The target is a bacterial coiled coil domain-containing protein, and the sequence shown may be only one domain of it. The binder is an antibody Fv, a VH domain paired with a VL domain. All structures and outcomes described here were computed, not measured, so experiments could tell a different story.

Target sequence: MDKKEYEQKMEKRLHDMDVEIGRMNAKADAAGADVRAGYQKEIRYLRERRQALKAKLNELRSSGTDAWQDIKLGTEQAWNDLSRAVKSAWSKFR

Starting design: VH: DVQLQESGPGLVKPSQSLSLTCTVTGYSITSVDFLNWIRQFPGNKLEWMGYINYNGITEYNPSLKSRISITRDTSKNQFFLQLNSVTTEDTATYYCAILLRDLIYWGQGTLVTVSA VL: DIVLTQSPTIMSVSPGEKVTLTCSASSSVLDIYMYWYQQKPGSSPKVWIYSADNLASGVPARFSGSGSGTSYSLTISSMEAEDAASYFCLQDWDPSYTFGGGTKLELK

Co-folded model of the target and the binder:
């Protein structure tokens, strides 16, 4: 997979995560006041992880061809962190 | 190490109830978000039947909702399946499973035959 | 509920050939919720690929997963005898879990 193909894959994943976090946020807004604060804390955490992934993707886009493989490793770590956080958060929303 | 073991009668007559127990060792079921029952028909089709979560809330496959019940006993670290009004079409291998994010454990399965 | 469709039901493949198994969803599924299971006769299913493209522990590197939205695949770069098994896709998005019908992969 070349750098441009990888970037496009991760851009789609970032967009799909924004949609998923938005779905969670809608569910949190509909929740009763007694649990809403906990749901909002989870949403903030997810948005932080999403921004970490975006920062890595921006770094990848601006990198030269020699450096992008190292940035790819960090990008995959940020993606895995976000993925794990989203799955963990759903235990609270289901 | 986590182990799940199904137990119960291997033969059930039509119109009766099928009842199975899943015994969990090596992990507390109060720490698991989703405790599932899954069955596999002759011909290998898999069907998710339902779960009970750590709060005791259940979700069922809509195709079974009128006749299924999943319960648990946290003091015995067990959870249970009851399927009412069985027919020969309910003949399958029944599995209990813990499905939690990327943490997945399956029992070995128990064959239940529904036959007159 | 989301219906997962796997075709064909049976696939016969010679040793060393590339294999691609497909799973189509009736509506879009986020890839982190897509799984592949391997099952051999007499055994319970084993998770093989999780979150669309991550290999489970112990899975040989010749396996890979890909896909997004409604189209997912499992690929074996070079078929080996031990890969003959049934493969099922699973989605765990929404409260209902659904399985594909499975593809039995046979060695020719």
């Amino acid at each position: 997979m070349d750098k441009k193909e990888y970037e496009q894959k991760m851009e789609k994943r970032l967009h799909d995560m924004d949609v998923e976090i938005g779905r969670m946020n809608a569910k949190a807004d509909a929740a009763g006041a007694d649990v809403r604060a906990g749901y909002q804390k989870e949403i903030r955490y997810l948005r932080e992880r999403r921004q970490a992934l975006k920062a890595k993707l921006n770094e990848l886009r601006s990198s030269g061809t020699d450096a992008w493989q190292d940035i790819k490793l960090g990008t995959e770590q940020a993606w895995n962190d976000l993925s794990r956080a989203v799955k963990s958060a759903w235990s609270k929303f289901r | 190490d986590v182990q799940l073991q199904e137990s119960g009668p291997g033969l059930v007559k039509p119109s009766q109830s099928l009842s199975l127990t899943c015994t969990v060792t090596g992990y507390s079921i109060t720490s698991v978000d989703f405790l599932n029952w899954i069955r596999q028909f002759p011909g290998n089709k898999l069907e998710w039947m339902g779960y009970i979560n750590y709060n005791g809330i259940t979700e069922y496959n809509p195709s079974l909702k009128s006749r299924i019940s999943i319960t648990r006993d946290t003091s015995k670290n067990q959870f249970f399946l009851q399927l009412n009004s069985v027919t020969t079409e309910d003949t399958a291998t029944y599995y209990c499973a813990i499905l939690l994010r990327d943490l997945i454990y399956w029992g070995q399965g128990t064959l239940v035959t529904v036959s007159a | 509920d989301i219906v997962l469709t796997q075709s064909p039901t049976i696939m016969s493949v010679s040793p060393g050939e590339k294999v691609t198994l497909t799973c189509s969803a009736s509506s879009s599924v986020l890839d982190i919720y897509m799984y592949w299971y391997q099952q051999k006769p007499g055994s319970s299913p084993k998770v093989w690929i999780y979150s669309a493209d991550n290999l489970a522990s112990g899975v040989p590197a010749r396996f890979s997963g890909s896909g997004s939205g409604t189209s997912y695949s499992l690929t074996i770069s070079s078929m080996e005898a031990e890969d003959a098994a049934s493969y099922f896709c699973l989605q765990d998005w929404d409260p209902s879990y659904t399985f594909g019908g499975g593809t039995k992969l046979e060695l020719k």

Numbering ran sequentially along each chain shown, so it may not match standard antibody schemes. The antibody sat across two helical stretches of the target, roughly Lys9 to Met24 and Glu76 to Lys92, and reached Arg94 in the loop just beyond. This surface is rich in lysine and arginine, with two exposed tryptophans, Trp79 and Trp90.

VL supplied most of the modelled contacts. In CDR-L1, Leu30 lay against the target's Asp16 and Glu20, Asp31 paired with its Arg13, and Ile32 nestled among Met17, Trp79, Val86 and Lys87. Tyr33 hydrogen-bonded to the target's Glu20, and Tyr35 to its Lys87. In CDR-L2, Asp53 formed salt bridges with the target's Lys9 and Arg13. CDR-L3 worked around Arg23 and Arg94. VH contributed less, chiefly through Phe34 in CDR-H1, which rested on the target's Arg94.

## Design 1: VL I32Y

The first substitution was I32Y, in CDR-L1 of VL. It was predicted to be strongly damaging, and the starting design remained the parent. In that parent, Ile32 filled a mostly greasy spot formed by the target's Met17, Trp79, Val86 and Lys87, and its backbone hydrogen-bonded to Lys87. With Tyr32 the model settled on no reliable placement, so no new contacts can be read. A likely reason is size: tyrosine is much bulkier than isoleucine and brings a polar hydroxyl.

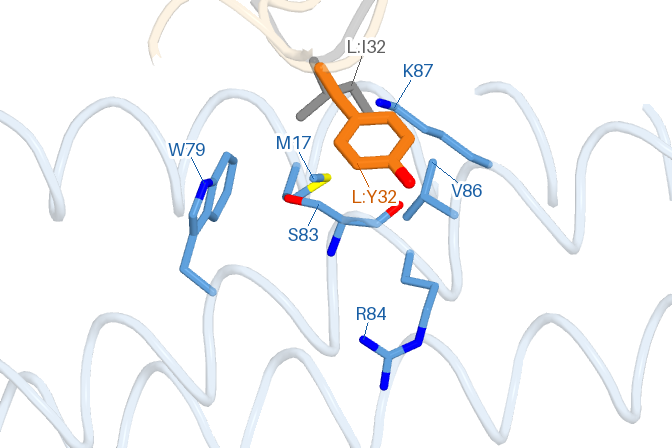
Close-up of VL I32Y laid onto the earlier design's pose, with the old side chain gray, the new one orange, and the target's Met17, Trp79, Ser83, Arg84, Val86 and Lys87 blue. Dashes in these pictures mark polar contacts in a single prediction; the text follows the consensus of the predictions, so the two can differ.

## Design 2: VL D53E

Next came D53E, in CDR-L2 of VL. This design was a better predicted binder than the starting one and became the new parent. Asp53 had formed salt bridges with the target's Lys9 and Arg13, and Glu53 kept both. The new side chain also came near the target's Glu76, a like charge that would not be expected to help. Glutamate carries the same charge on a longer side chain, which may have suited the two basic partners better, though the contact list itself shows no added bond.

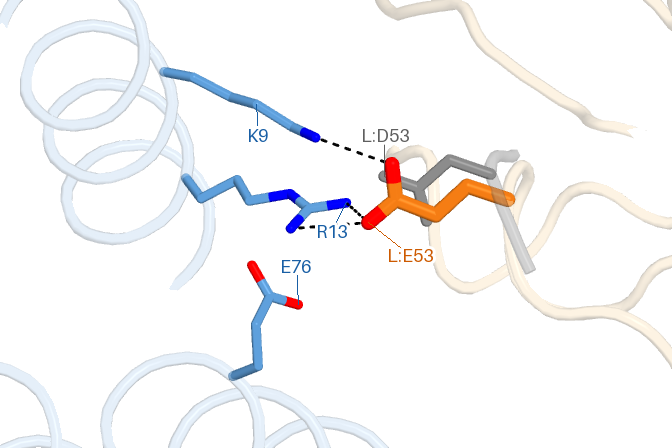
Close-up of VL D53E with the target's Lys9, Arg13 and Glu76.

## Design 3: VL I32V

With Glu53 in place, position 32 of VL was changed again, this time by I32V. The calculation strongly disfavored it, and the parent stood. Ile32 was touching the target's Met17, Trp79, Ser83, Val86 and Lys87. Valine is also greasy and branched, but one carbon smaller, and the model gave it no dependable pose. The loss of that carbon may have left the spot underfilled. Together with I32Y, this suggests that the position is sensitive to size in both directions.

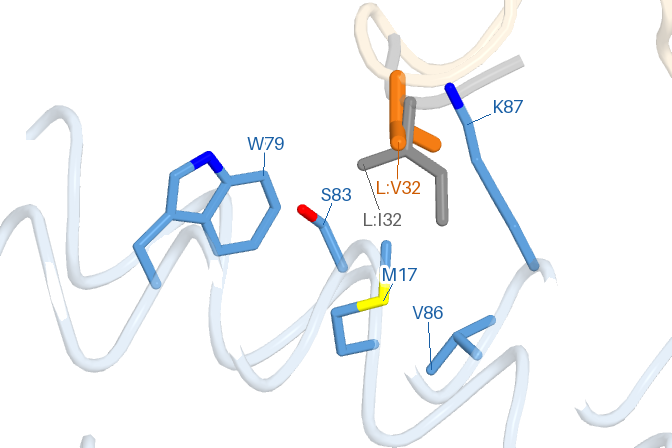
Close-up of VL I32V with the target's Met17, Trp79, Ser83, Val86 and Lys87.

## Design 4: VH D102N

Attention moved to CDR-H3 of VH with D102N. The substitution was expected to reduce affinity, so the parent was kept. Asp102 had formed a salt bridge with the target's Lys87. Asparagine has nearly the same shape but no charge, and its position was not modelled with confidence. The simplest inference is that the negative charge mattered beside a lysine.

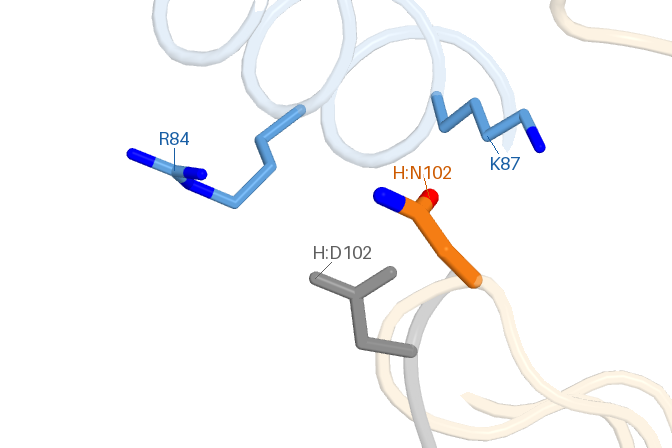
Close-up of VH D102N with the target's Arg84 and Lys87.

## Design 5: VL Y33F

Y33F, in CDR-L1 of VL, removed a single hydroxyl group. It was predicted to diminish binding, and the parent did not change. Tyr33 had hydrogen-bonded to the target's Glu20 while lying against Glu20, Lys87 and Trp90. Phe33 stayed against Lys87 and Trp90 but lost both contacts with Glu20. Nearby, VL Trp93 shifted its packing from the target's Arg23 to Glu20. The ring alone was apparently not enough, probably because phenylalanine cannot hydrogen-bond to the glutamate.

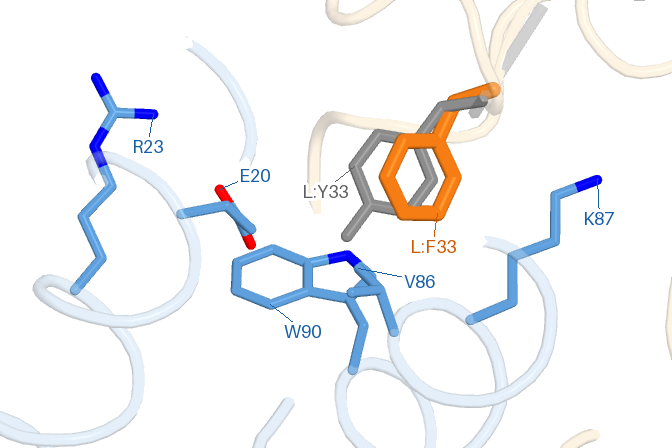
Close-up of VL Y33F with the target's Glu20, Arg23, Val86, Lys87 and Trp90.

## Design 6: VH D33Y

The next substitution was D33Y, in CDR-H1 of VH. It was a far poorer predicted binder than the parent, which therefore stayed. Asp33 had hydrogen-bonded to the target's Ser91 and rested against it. For Tyr33 the model offered no trustworthy arrangement. Tyrosine replaces a small, charged side chain with a large, neutral one, and either difference could have counted against it.

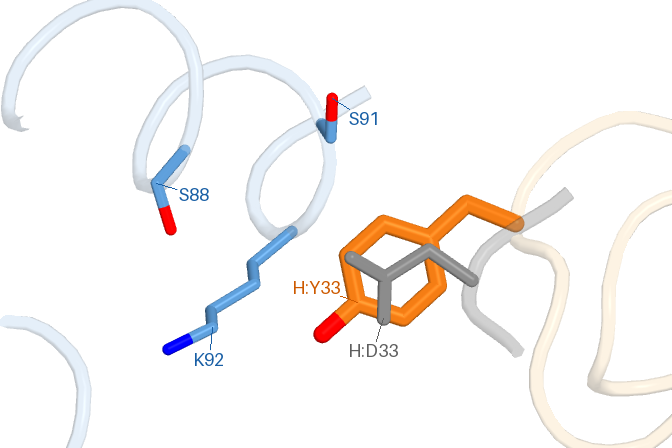
Close-up of VH D33Y with the target's Ser88, Ser91 and Lys92.

## Design 7: VL D31E

D31E lengthened another acidic side chain, this one in CDR-L1 of VL. It was predicted to be advantageous, and Glu31 joined Glu53 in the new parent. Asp31 had formed a salt bridge with the target's Arg13. Glu31 kept it and also lay against Trp79, although it came close to the like-charged Asp16. The extra length probably allowed the added contact with the tryptophan without giving up the charge.

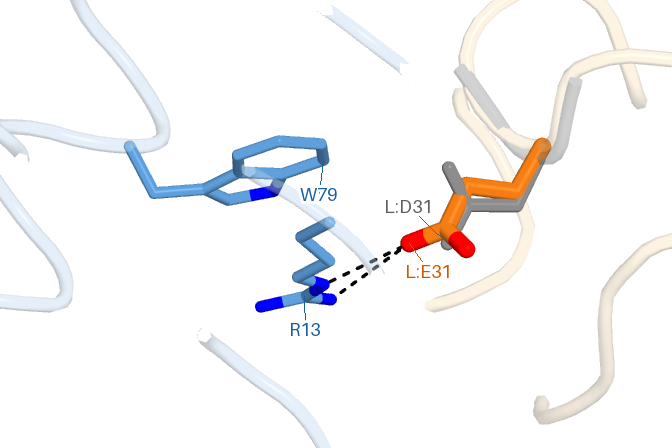
Close-up of VL D31E with the target's Arg13 and Trp79.

## Design 8: VH D102V

On this parent, D102V returned to CDR-H3 of VH. It was predicted to be severely damaging, and the parent held. Asp102 now formed salt bridges with both Arg84 and Lys87 of the target and also touched Lys87 along its side chain. Valine can form no salt bridge, and no confident placement emerged for it. A greasy side chain facing two basic residues is a plausible cause.

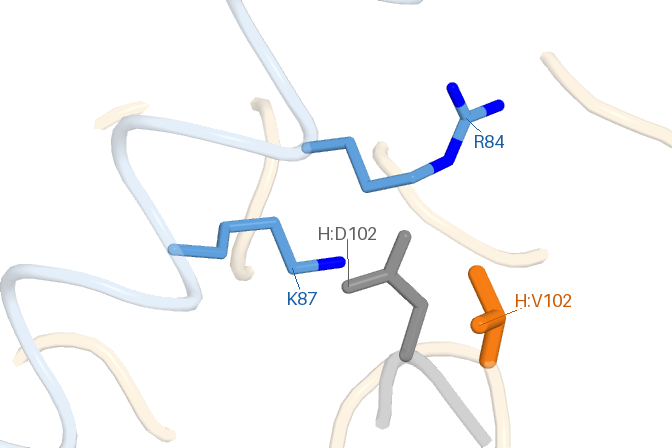
Close-up of VH D102V laid onto the earlier design's pose, with the target's Arg84 and Lys87.

## Design 9: VH D33H + VL I32D + VL N54L

Three substitutions came together here: D33H in CDR-H1 of VH, I32D in CDR-L1 of VL and N54L in CDR-L2 of VL. The set was strongly disfavored by the calculation, and none of it was carried forward. In the parent, VH Asp33 and VL Asn54 only grazed the target's Ser91 and Asn80, whereas VL Ile32 was buried against Met17, Trp79, Ser83, Val86 and Lys87. None of the three new residues was placed reliably. Putting a charged aspartate in the greasy spot is an obvious suspect, but the trial cannot separate the three.

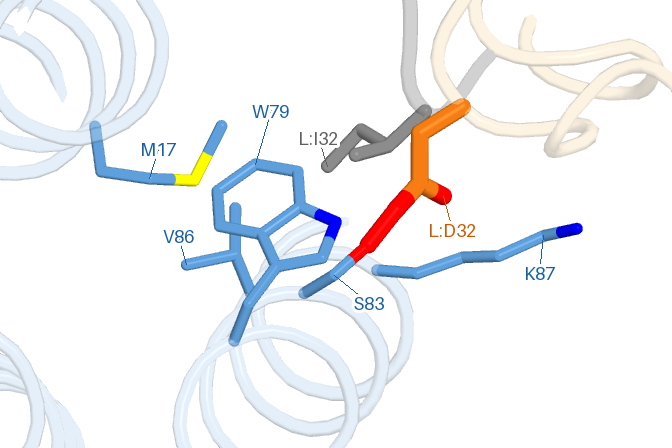
Close-up of VL I32D with the target's Met17, Trp79, Ser83, Val86 and Lys87.

## Design 10: VH D102N

D102N in VH was tried again, now with VL Glu31 also present. It was once more a poorer predicted binder, and the parent was retained. This time the contacts could be read: Asn102 still lay against the target's Lys87, but the salt bridges to Arg84 and Lys87 were gone. That fits the earlier inference that the charge, more than the shape, was what counted.

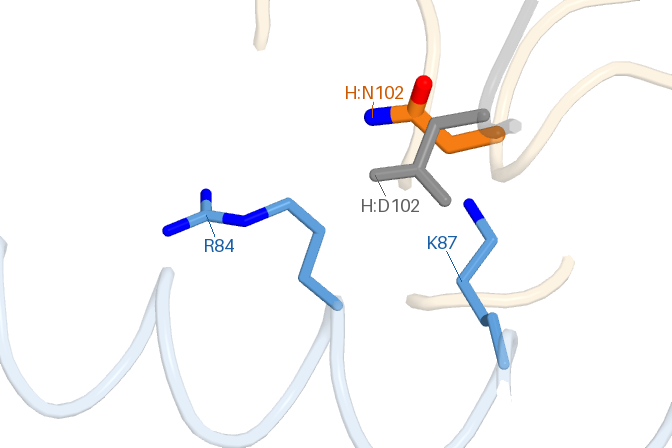
Close-up of VH D102N with the target's Arg84 and Lys87.

## Design 11: VH Y51W + VH D102Y

This design paired Y51W in CDR-H2 with D102Y in CDR-H3, both in VH. The pair was expected to reduce affinity, and the parent was unchanged. On paper, it gained contacts. Trp51 settled against the target's Arg94, which Tyr51 had only skimmed, and Tyr102 hydrogen-bonded to the backbone of Asn80 and Arg84 while lying against Ser83, Arg84 and Lys87. However, the Asp102 salt bridges disappeared, as did VL Ser51's hydrogen bond to Lys87. Lost charge pairing may have outweighed the new contacts, though the share of each substitution is unknown.

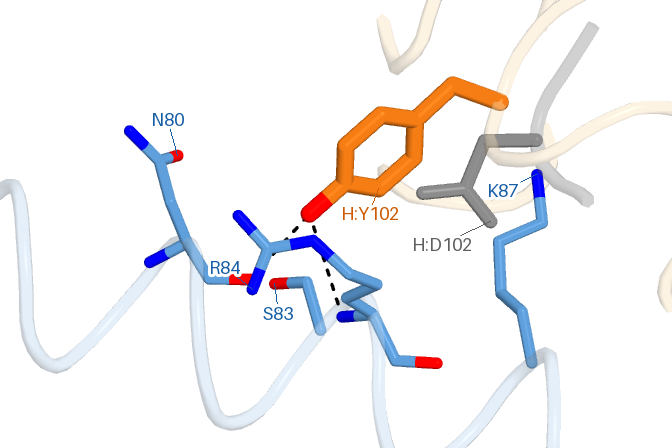
Close-up of VH D102Y with the target's Asn80, Ser83, Arg84 and Lys87.

## Design 12: VH F34H + VH N53S

F34H in CDR-H1 and N53S in CDR-H2, both in VH, were tested together. The pair was predicted to boost binding by a large margin and entered the parent. Phe34 had only lain against the target's Ser91 and Arg94. His34 kept that packing and added hydrogen bonds to the backbone of Ser91 and to Arg94. Residue 53 had no lasting target contact before or after. VL Trp93 and Asp94 also moved against Trp90. Histidine's ability to hydrogen-bond offers a reasonable explanation, but N53S was never tested apart from it.

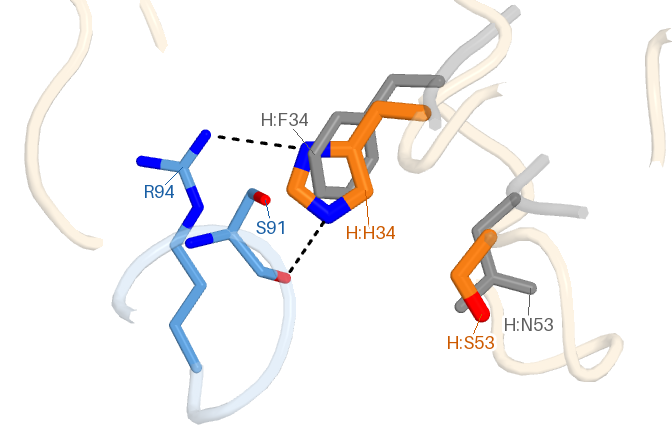
Close-up of VH F34H and N53S with the target's Ser91 and Arg94.

## Design 13: VH Y51E

Y51E placed an acid in CDR-H2 of VH, near the target's Arg94. It was predicted to be highly damaging, so the parent remained. Tyr51 had made only glancing contact with Arg94, whereas Glu51 formed a salt bridge with it. VL Tyr33 also gained a hydrogen bond to Trp90, while VH Asp33 lost its packing on Ser91 and VL Asp94 its packing on Trp90. These small losses hardly account for so large a drop, and the contacts leave it unexplained.

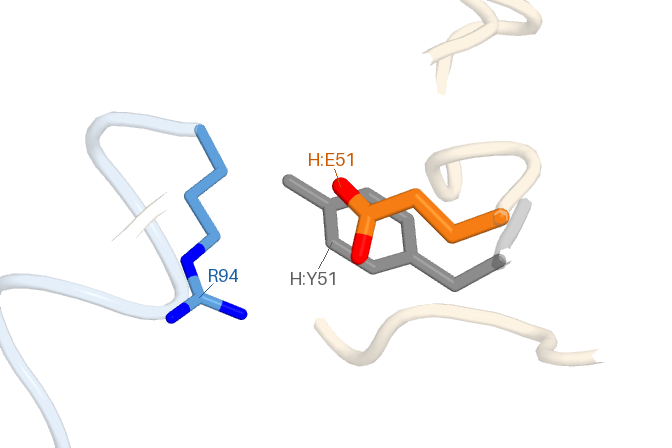
Close-up of VH Y51E with the target's Arg94.

## Design 14: VL L30G

L30G, in CDR-L1 of VL, stripped a side chain down to a hydrogen atom. The calculation judged it much worse, and the parent was kept. Leu30 had lain against the target's Asp16 and Glu20, and Gly30 held no lasting contact. Farther off, VH Asp33 lost its contacts with Ser91, and VH His34 lost its hydrogen bond to that residue's backbone, while VL Tyr33 gained one to Trp90. Glycine's lack of a side chain to cover the helix is the likeliest cause.

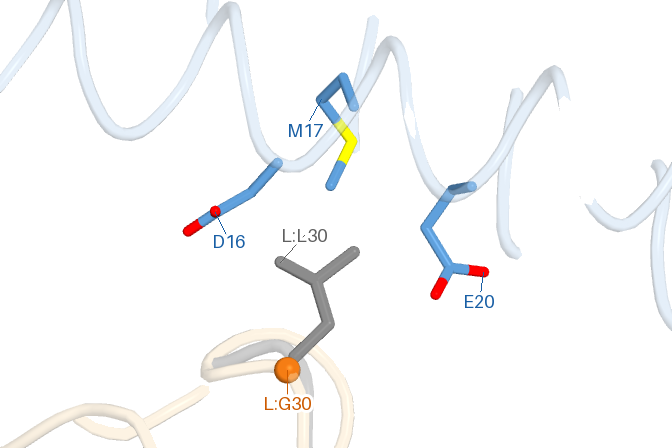
Close-up of VL L30G with the target's Asp16, Met17 and Glu20.

## Design 15: VH Y51L + VL L30I + VL Y97L

Three substitutions were combined: Y51L in CDR-H2 of VH, L30I in CDR-L1 of VL and Y97L in CDR-L3 of VL. Together they made a poorer predicted binder, and the parent stayed in place. Ile30 preserved the packing on the target's Asp16 and Glu20. Leu51 and Leu97, however, held no steady contact, and the hydrogen bond from Tyr97 to Arg94 was lost. VH His34 also let go of Ser91. Leucine cannot replace tyrosine's hydrogen bond, which may have contributed, but the blame cannot be divided.

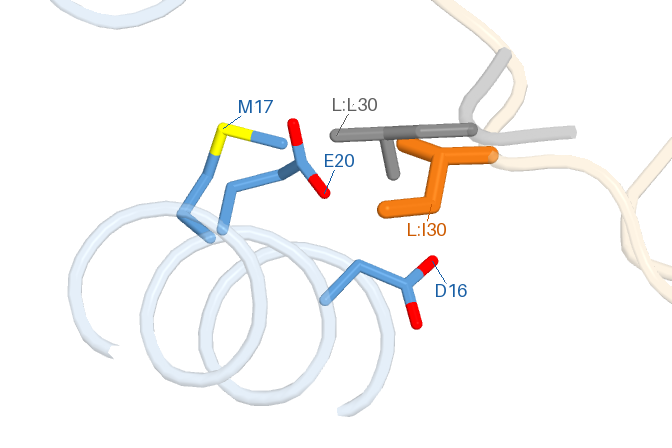
Close-up of VL L30I with the target's Asp16, Met17 and Glu20.

## Design 16: VH D33E + VH S53N + VL L30F

This design combined D33E in CDR-H1 and S53N in CDR-H2 of VH with L30F in CDR-L1 of VL. The combination was predicted to be advantageous, and all three substitutions were carried forward. Phe30 covered the target's Met17 and Trp79 as well as Asp16 and Glu20. Asn53, the residue originally found there, now hydrogen-bonded to the backbone of Arg94, as did VH Tyr51. Glu33 kept its packing on Ser91 but not the hydrogen bond, and VL Glu31 lost its contacts with Arg13 and Trp79. Phenylalanine's larger aromatic surface may have helped, but no single substitution can claim the gain.

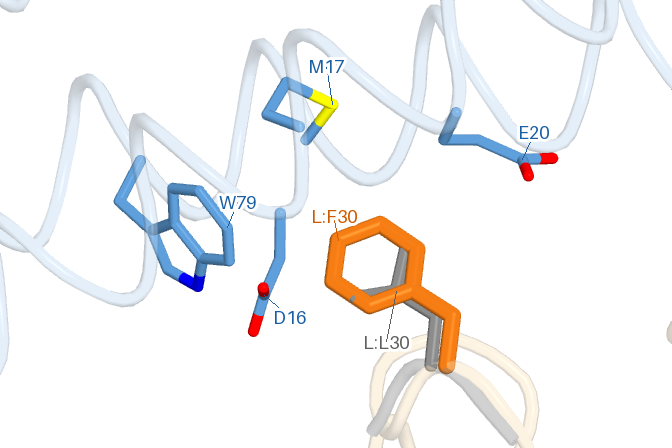
Close-up of VL L30F with the target's Asp16, Met17, Glu20 and Trp79.

## The best design

The last parent was the best design overall, and was predicted to bind far better than the starting one. It differed by D33E and F34H in VH and by L30F, D31E and D53E in VL.

Final design: VH: DVQLQESGPGLVKPSQSLSLTCTVTGYSITSVEHLNWIRQFPGNKLEWMGYINYNGITEYNPSLKSRISITRDTSKNQFFLQLNSVTTEDTATYYCAILLRDLIYWGQGTLVTVSA VL: DIVLTQSPTIMSVSPGEKVTLTCSASSSVFEIYMYWYQQKPGSSPKVWIYSAENLASGVPARFSGSGSGTSYSLTISSMEAEDAASYFCLQDWDPSYTFGGGTKLELK

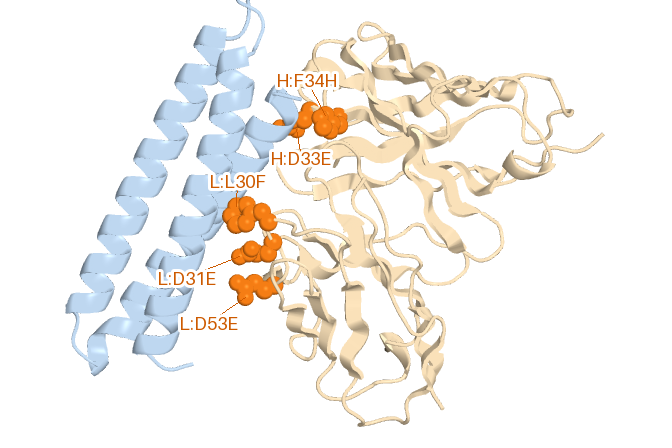
The whole final complex, with the target pale blue, the binder pale orange, and the side chains that differ from the start shown as orange spheres.

## What this target wants from a binder

The predictions favor a greasy, well-fitted center ringed by acids. VL position 32 is the center: isoleucine was favored, while tyrosine and valine were each strongly disfavored alone. Beside it, VL position 30 needs a side chain with greasy surface. Glycine was very poor, and phenylalanine appeared in the best design, though only alongside other changes.

Around that center, the target's basic residues call for negative charge. Glutamate was preferred to aspartate at VL positions 31 and 53, each tested singly. At VH position 102, aspartate should stay: asparagine and valine both did worse alone, as did tyrosine in a pair. An acid also looks preferable at VH position 33, where tyrosine failed alone and histidine failed within a set.

Near the target's Ser91 and Arg94, polar side chains that can hydrogen-bond seem useful. Histidine at VH position 34 came with the largest gain, albeit together with a second change. VL Tyr33 should keep its hydroxyl, and the tyrosines at VH 51 and VL 97 are best left alone, with less certainty for the latter.

Charge is not a universal remedy, however. Glutamate at VH position 51 paired with Arg94 and was still predicted to be far worse. The things to avoid are resizing VL residue 32, neutralizing VH Asp102, and judging a substitution by its new contacts alone.